# Tuning a nanobody against a gammaproteobacterial aldehyde-activating protein

The starting design is a 119-residue nanobody (VHH) that lays CDR2 and CDR3 across several strands and loops of its target, an aldehyde-activating protein from Gammaproteobacteria.

Target: MKPGGCFCGTIRYEIGDGDYTTANCHCTMCRRTSGAPYVTWLVVPKDEFRYTAGEVTVLESSDRGTRYFCNRCGTPVACVTVAHPDVVDVTLGSLDAPEAFTPTFEVYTDTRLPWAHQRD

Starting binder: QLQLVESGGGLVQPGGSLRLSCEASGSISSINVMAWYRQAPGKQRELVAWIFSDGNPYYADSVKGRFTISRDNAKNTVYLQMNSLRPEDTAIYYCAAGRWPYSDDDLHWGKGTPVTVSS

Structure prediction before any mutation:
Amino acid sequence: MKPGGCFCGTIRYEIGDGDYTTANCHCTMCRRTSGAPYVTWLVVPKDEFRYTAGEVTVLESSDRGTRYFCNRCGTPVACVTVAHPDVVDVTLGSLDAPEAFTPTFEVYTDTRLPWAHQRD
Amino acid sequence: QLQLVESGGGLVQPGGSLRLSCEASGSISSINVMAWYRQAPGKQRELVAWIFSDGNPYYADSVKGRFTISRDNAKNTVYLQMNSLRPEDTAIYYCAAGRWPYSDDDLHWGKGTPVTVSS
């Protein structure tokens, strides 16, 4: 199990030991809900994700998507969509060891900021 | 308009094998994930396996070690090799494709291909 959590330590979670697909999302909701130019997500099966401490705050960011964050420090933690009901998307930046995962593709590049791309 | 066409289903004895195929055709700007779901009579549709465009697969516990998902990105085709089939694998198998990870977009679904495992 690999642990993660929010900046202040109130929210804690664990993910399994899989090689979870990792991608950069440039959609406008990811940008505005995080305040970052894009968000890096891990795609984690629901049965391989669990909260171990604290209570996340819920944001219904659209009719189809729900985001979870810490209301004390603001860290975005997870996202679930109706289109992918067996998956929890987990923010890479909230993992204790985020260097274990490397993004392999980009999504929603049609709304990518012109200066915000992974490939140099 | 994206279309998904499944093939390879049929009747097989327990312990047998089948190989399912699903070809994606039509207009879609990106397909980052292809998946197989199944629905047995009177049951909810469940995930069997998915595979991302980078070749990274996932399998439900009920099929691990028996099923293998693979994809041919050049043909926009996903395969499901099903070995050591059991009667509980009997279901309609649906191909799905879409953008992943997070997306407000629906998955696109095929019409399904029936698989029956019985003696």

Numbering runs sequentially along each chain, with no antibody scheme. In CDR2, W50, F52 and Y58 cover a largely nonpolar target patch formed by T21, V43, P45, V87 and F105. In CDR3, W100 lies against target V43 and H84, while D106 forms a salt bridge with target R64. All structures and outcomes here are computed predictions, so real binding may differ.

## 1. Y102→R and S103→R

In CDR3, Y102 rests on target M29 and C79, and S103 hydrogen-bonds to target Y108. The variant's predicted affinity is about the same, so the start remains the working design. R102 pairs with target D89 but sits near the like charge of target R67, and R103 only grazes target Y108. Gains and losses may cancel.

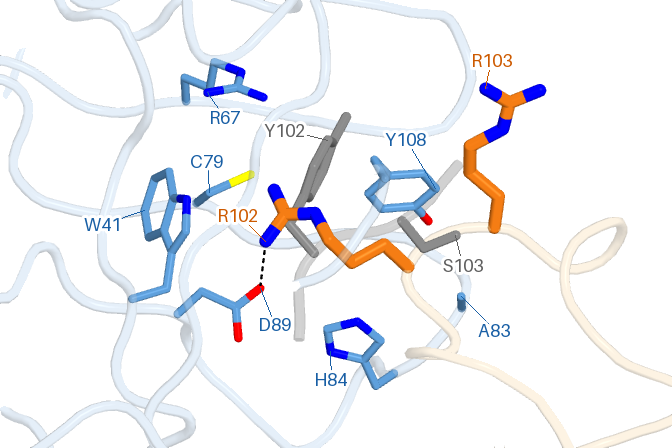
Y102→R and S103→R near target R67, D89 and Y108, with old side chains gray, new ones orange and target residues blue. These views use one predicted model apiece and draw its polar contacts as dashes; the text follows the consensus of the predictions, so the two can differ.

## 2. Y58→N and Y102→T

Y58 leans on target P45, and Y102 on target M29 and C79. In this model, the pair leaves the binder worse at binding. N58 has no steady partner and T102 just brushes target T81. Lost packing is a plausible cause, though neither mutation is isolated.

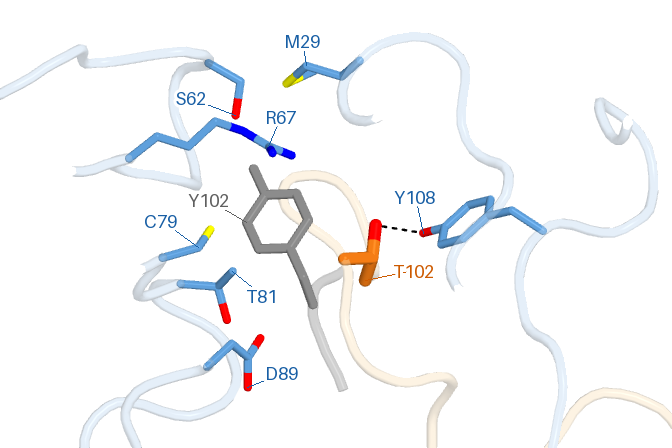
Y102→T near target M29, C79 and T81.

## 3. F52→R and D54→I

F52 covers target T21, V43 and F105, while D54 hydrogen-bonds to target T104. The prediction is a severe impairment, and the binder cannot be placed reliably. Putting a charge on a nonpolar patch while removing a hydrogen bond may be responsible.

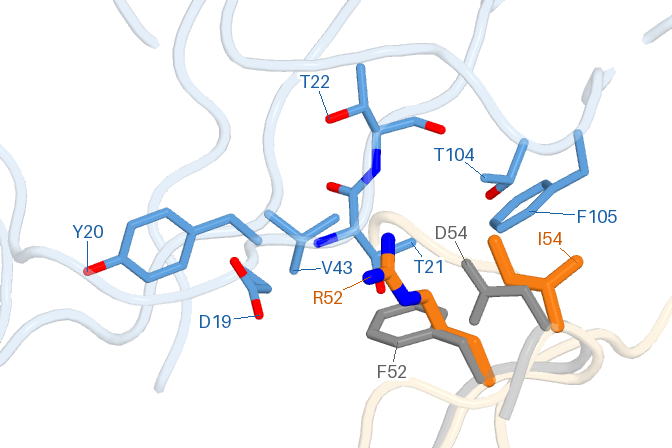
F52→R and D54→I laid onto the earlier pose, near target T21, V43, T104 and F105.

## 4. S53→Y and Y58→L

S53, also in CDR2, skims target F105, and Y58 meets target P45. Predicted binding is far down against the working design. No dependable pose emerges, so contacts cannot show whether added bulk or the lost ring matters more.

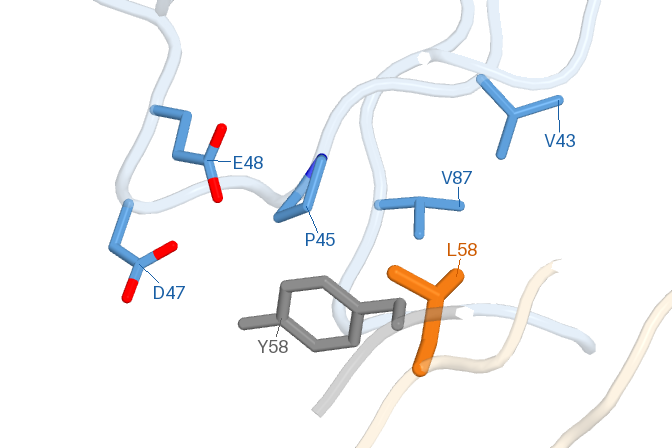
Y58→L near target V43, P45 and V87.

## 5. Y58→N and P101→L

Y58 sits on target P45, and P101 in CDR3 on target V107. The variant's predicted affinity decreases. The binder shifts, and L101 meets target H84 through packing and a backbone hydrogen bond. N58 again finds no lasting contact, which may outweigh those additions.

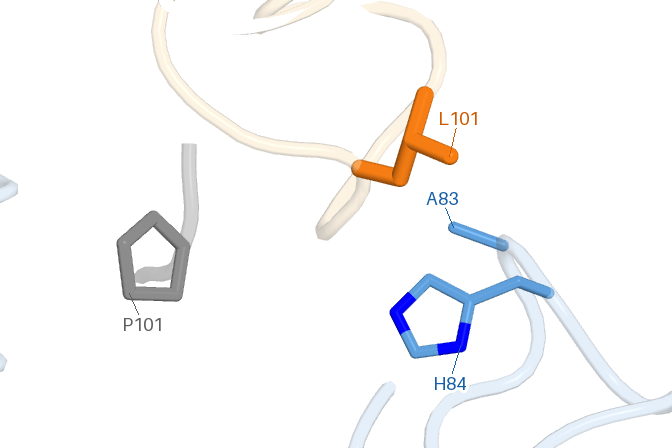
P101→L near target A83 and H84, with the old binder laid onto the new pose.

## 6. N56→L

N56 in CDR2 hydrogen-bonds to target T21 and the backbone of target D19. In this model, leucine makes the binder better at binding, and the variant becomes the working design.

L56 lies along target D19, Y20 and T21. The pose shifts, costing D54 its hydrogen bond to target T104 but bringing Y58 against target T21. Broader packing and a better-seated tyrosine probably repay the lost polar contacts.

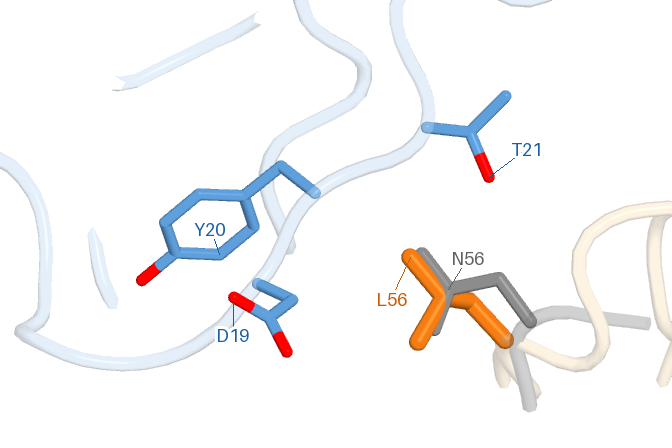
N56→L beside target D19, Y20 and T21.

## 7. F52→Y

This mutation adds a hydroxyl to the ring covering target T21, V43 and F105. The prediction is a probable wash, so F52 stays. Tyrosine touches the same residues, suggesting that the ring does the work.

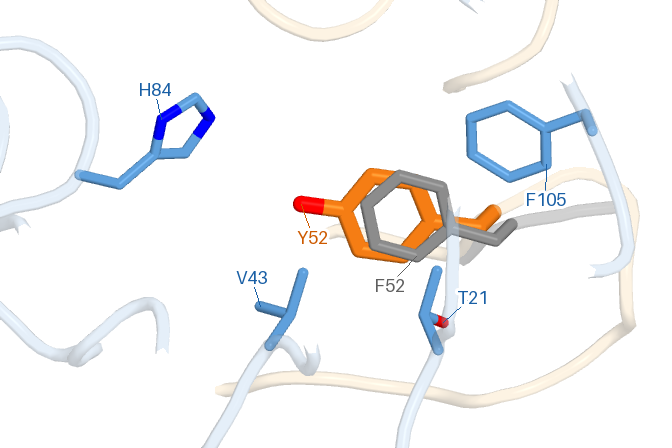
F52→Y near target T21, V43 and F105.

## 8. Y102→N

In the current pose, Y102 rests on target T81 and makes a backbone hydrogen bond to target R64. Computed binding is down against the working design. N102 makes only glancing contacts, the binder shifts, and Y58 loses its hydrogen bonds to the target backbone. A CDR3 change thus seems able to unseat CDR2.

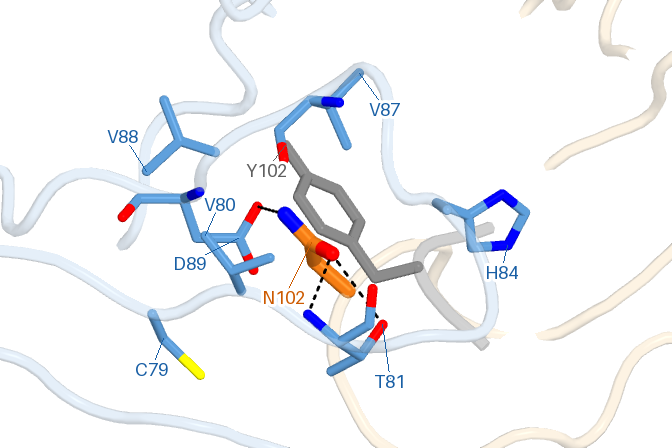
Y102→N near target C79, T81 and D89, with the old binder laid onto the new pose.

## 9. F52→H and W100→M

F52 covers target T21, V43 and F105, while W100 now spans target A23, F105, V107 and Y108. Predicted affinity falls sharply, and the binder's placement is uncertain. A more polar ring and a slimmer, flexible chain may cover this surface poorly, but their effects cannot be separated.

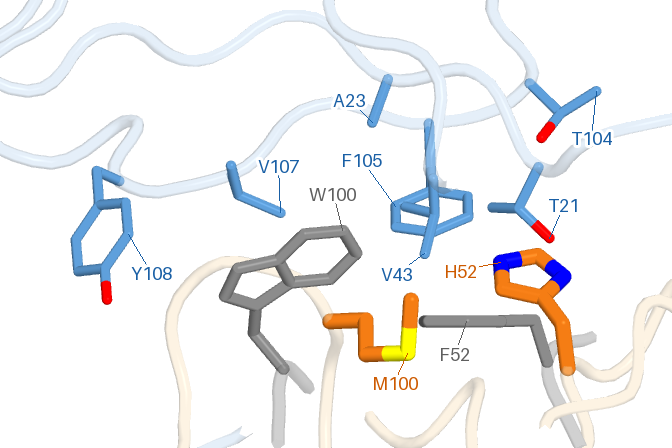
F52→H and W100→M laid onto the earlier pose, near target A23, V43, F105 and V107.

## 10. L56→N and Y58→N

L56 lines target D19 through T21. Y58 now contacts target T21, V43, P45 and V87, and hydrogen-bonds to the backbone of the first two. In this model, the paired asparagines leave the binder far worse at binding. There is no trustworthy pose to inspect, but removing both side chains plausibly undermines CDR2's hold.

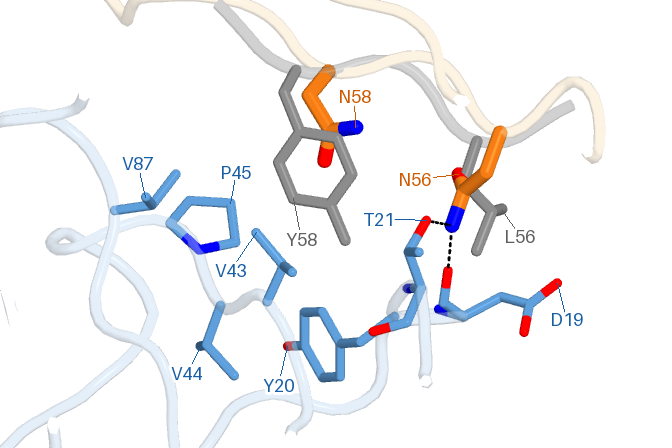
L56→N and Y58→N near target D19, T21, V43 and P45.

## 11. Y58→S

Serine keeps a hydroxyl but drops the ring that lies on target T21, V43, P45 and V87. The prediction is a large impairment. S58 scarcely reaches target V87 and is presumably too short to make tyrosine's hydrogen bonds.

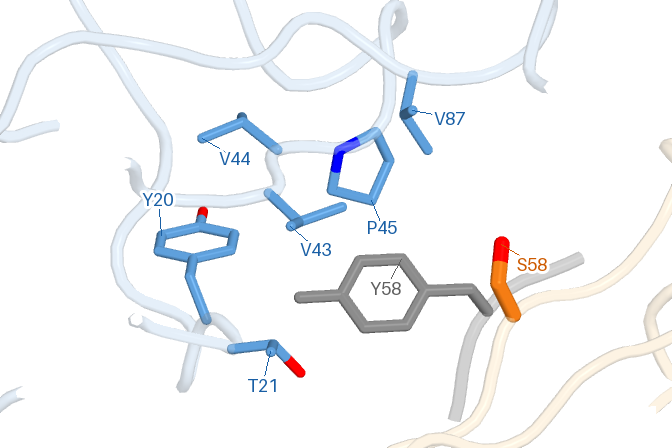
Y58→S near target T21, V43, P45 and V87.

## 12. Y58→M

Methionine offers nonpolar bulk where Y58 both packs and bonds to the backbone of target T21 and V43. Modelled binding is far below that of the working design. M58 still touches target P45 and V87, but the hydrogen bonds disappear, and W100 loses target F105 and Y108. Hydrophobic contact alone appears insufficient here.

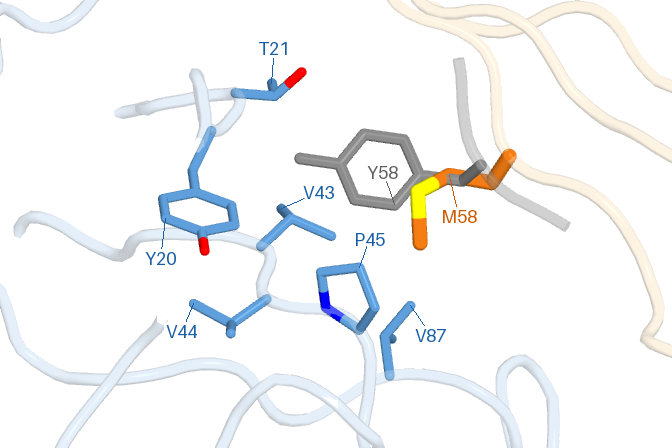
Y58→M near target T21, V43, P45 and V87.

## 13. S53→I and L56→N

S53 lightly touches target F105, and L56 runs along target D19, Y20 and T21. The variant's expected affinity decreases. I53 settles against target F105 and N56 recovers its original hydrogen bonds, but these apparently do not make up for losing leucine.

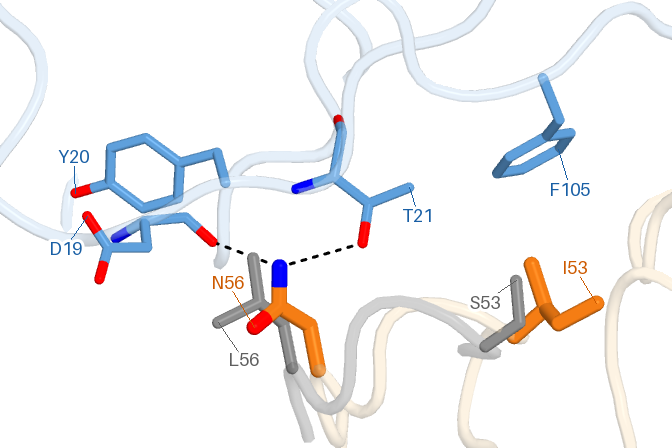
S53→I and L56→N near target D19, Y20, T21 and F105.

## 14. F52→Q

A flexible amide replaces the ring over target T21, V43 and F105. In this model, the binder becomes much worse at binding. Q52 still reaches target T21 and F105 but misses target V43, and W100 loses target Y108. Since tyrosine is tolerated, this site likely needs a broad aromatic face.

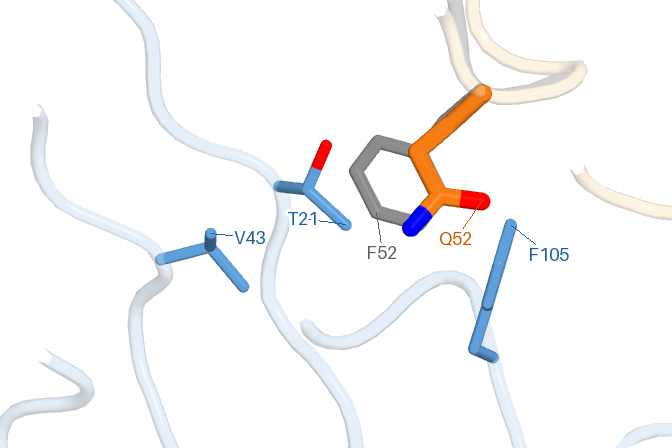
F52→Q beside target T21, V43 and F105.

## 15. Y58→R

Arginine brings length and hydrogen-bond donors where Y58 spans target T21, V43, P45 and V87. The computed result is a major impairment. R58 keeps the bond to the backbone of target V43 and touches target P45, but loses target T21 and V87. W100 also leaves target A23 and F105. A flexible, charged chain seems a poor substitute for a rigid phenol.

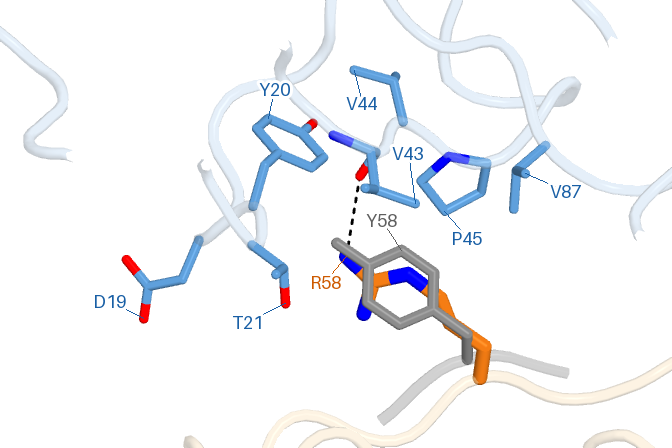
Y58→R near target T21, V43, P45 and V87.

## 16. Y59→L

Y59, at the end of CDR2, makes only marginal contact with target D86. Predicted binding is flat, and the working design keeps tyrosine. L59 is just as peripheral, which probably explains the tolerance.

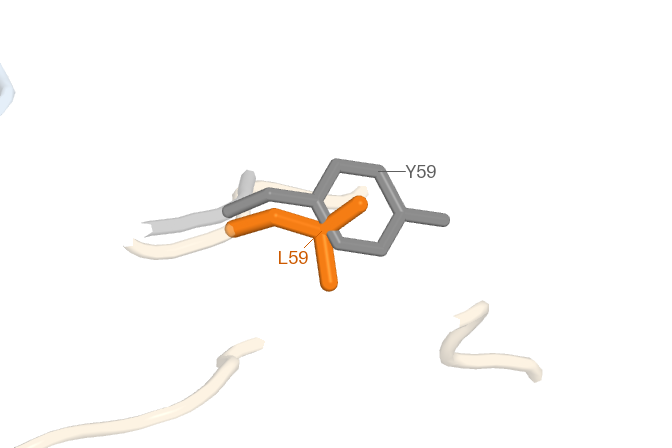
Y59→L, with no target residue close enough to be drawn.

## 17. P101→L and Y102→T

P101 touches target H84 and makes a backbone hydrogen bond to it, while Y102 contacts target R64 and T81. The variant's predicted affinity increases, and both mutations enter the working design.

L101 stays against target H84, T102 meets target Y108 as W100 leaves it, and D54 gains contact with target F105. The loop may simply fit better this way. Each mutation appears earlier in a poorer variant, but alongside Y58→N and without L56. Neither is tested alone, so the credit belongs to the pair.

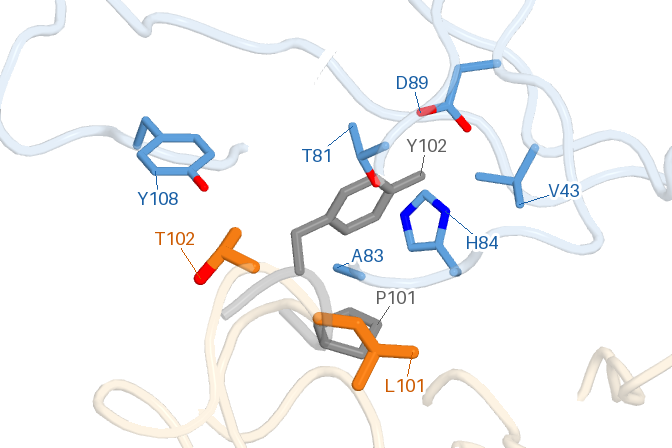
P101→L and Y102→T near target T81, H84 and Y108.

## What the predictions favor

The best design carries N56→L, P101→L and Y102→T. It has a confidently modelled interface and is predicted to bind far better than the start.

Final binder: QLQLVESGGGLVQPGGSLRLSCEASGSISSINVMAWYRQAPGKQRELVAWIFSDGLPYYADSVKGRFTISRDNAKNTVYLQMNSLRPEDTAIYYCAAGRWLTSDDDLHWGKGTPVTVSS

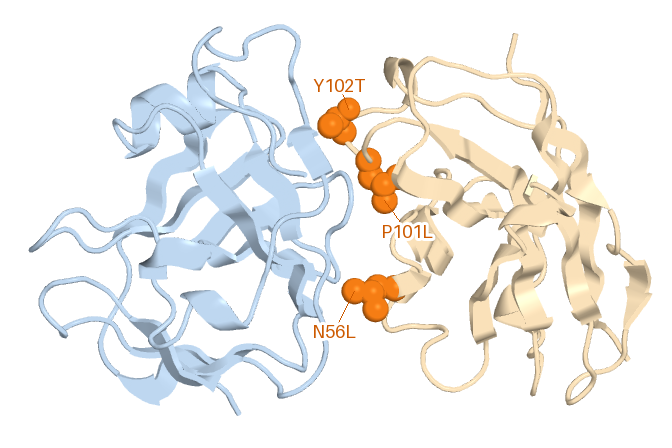
The final complex, with the target pale blue, the binder pale orange and side chains that differ from the start as orange spheres.

The predictions favor an interface built around CDR2. Binder position 58 wants tyrosine, which combines ring packing with hydrogen bonds to the backbone of target T21 and V43. Position 52 wants phenylalanine or tyrosine over target T21 and F105, and position 56 does better with leucine than asparagine beside target D19 and Y20.

In CDR3, the favored arrangement keeps W100 over target A23, F105 and V107, although its contribution is never isolated. It pairs L101 against target H84 with T102 against target Y108.

The main things to avoid are replacing Y58, putting a nonaromatic polar or charged residue at binder position 52, and using asparagine at 102. Arginines at binder positions 102 and 103, or leucine at 59, bring no predicted benefit.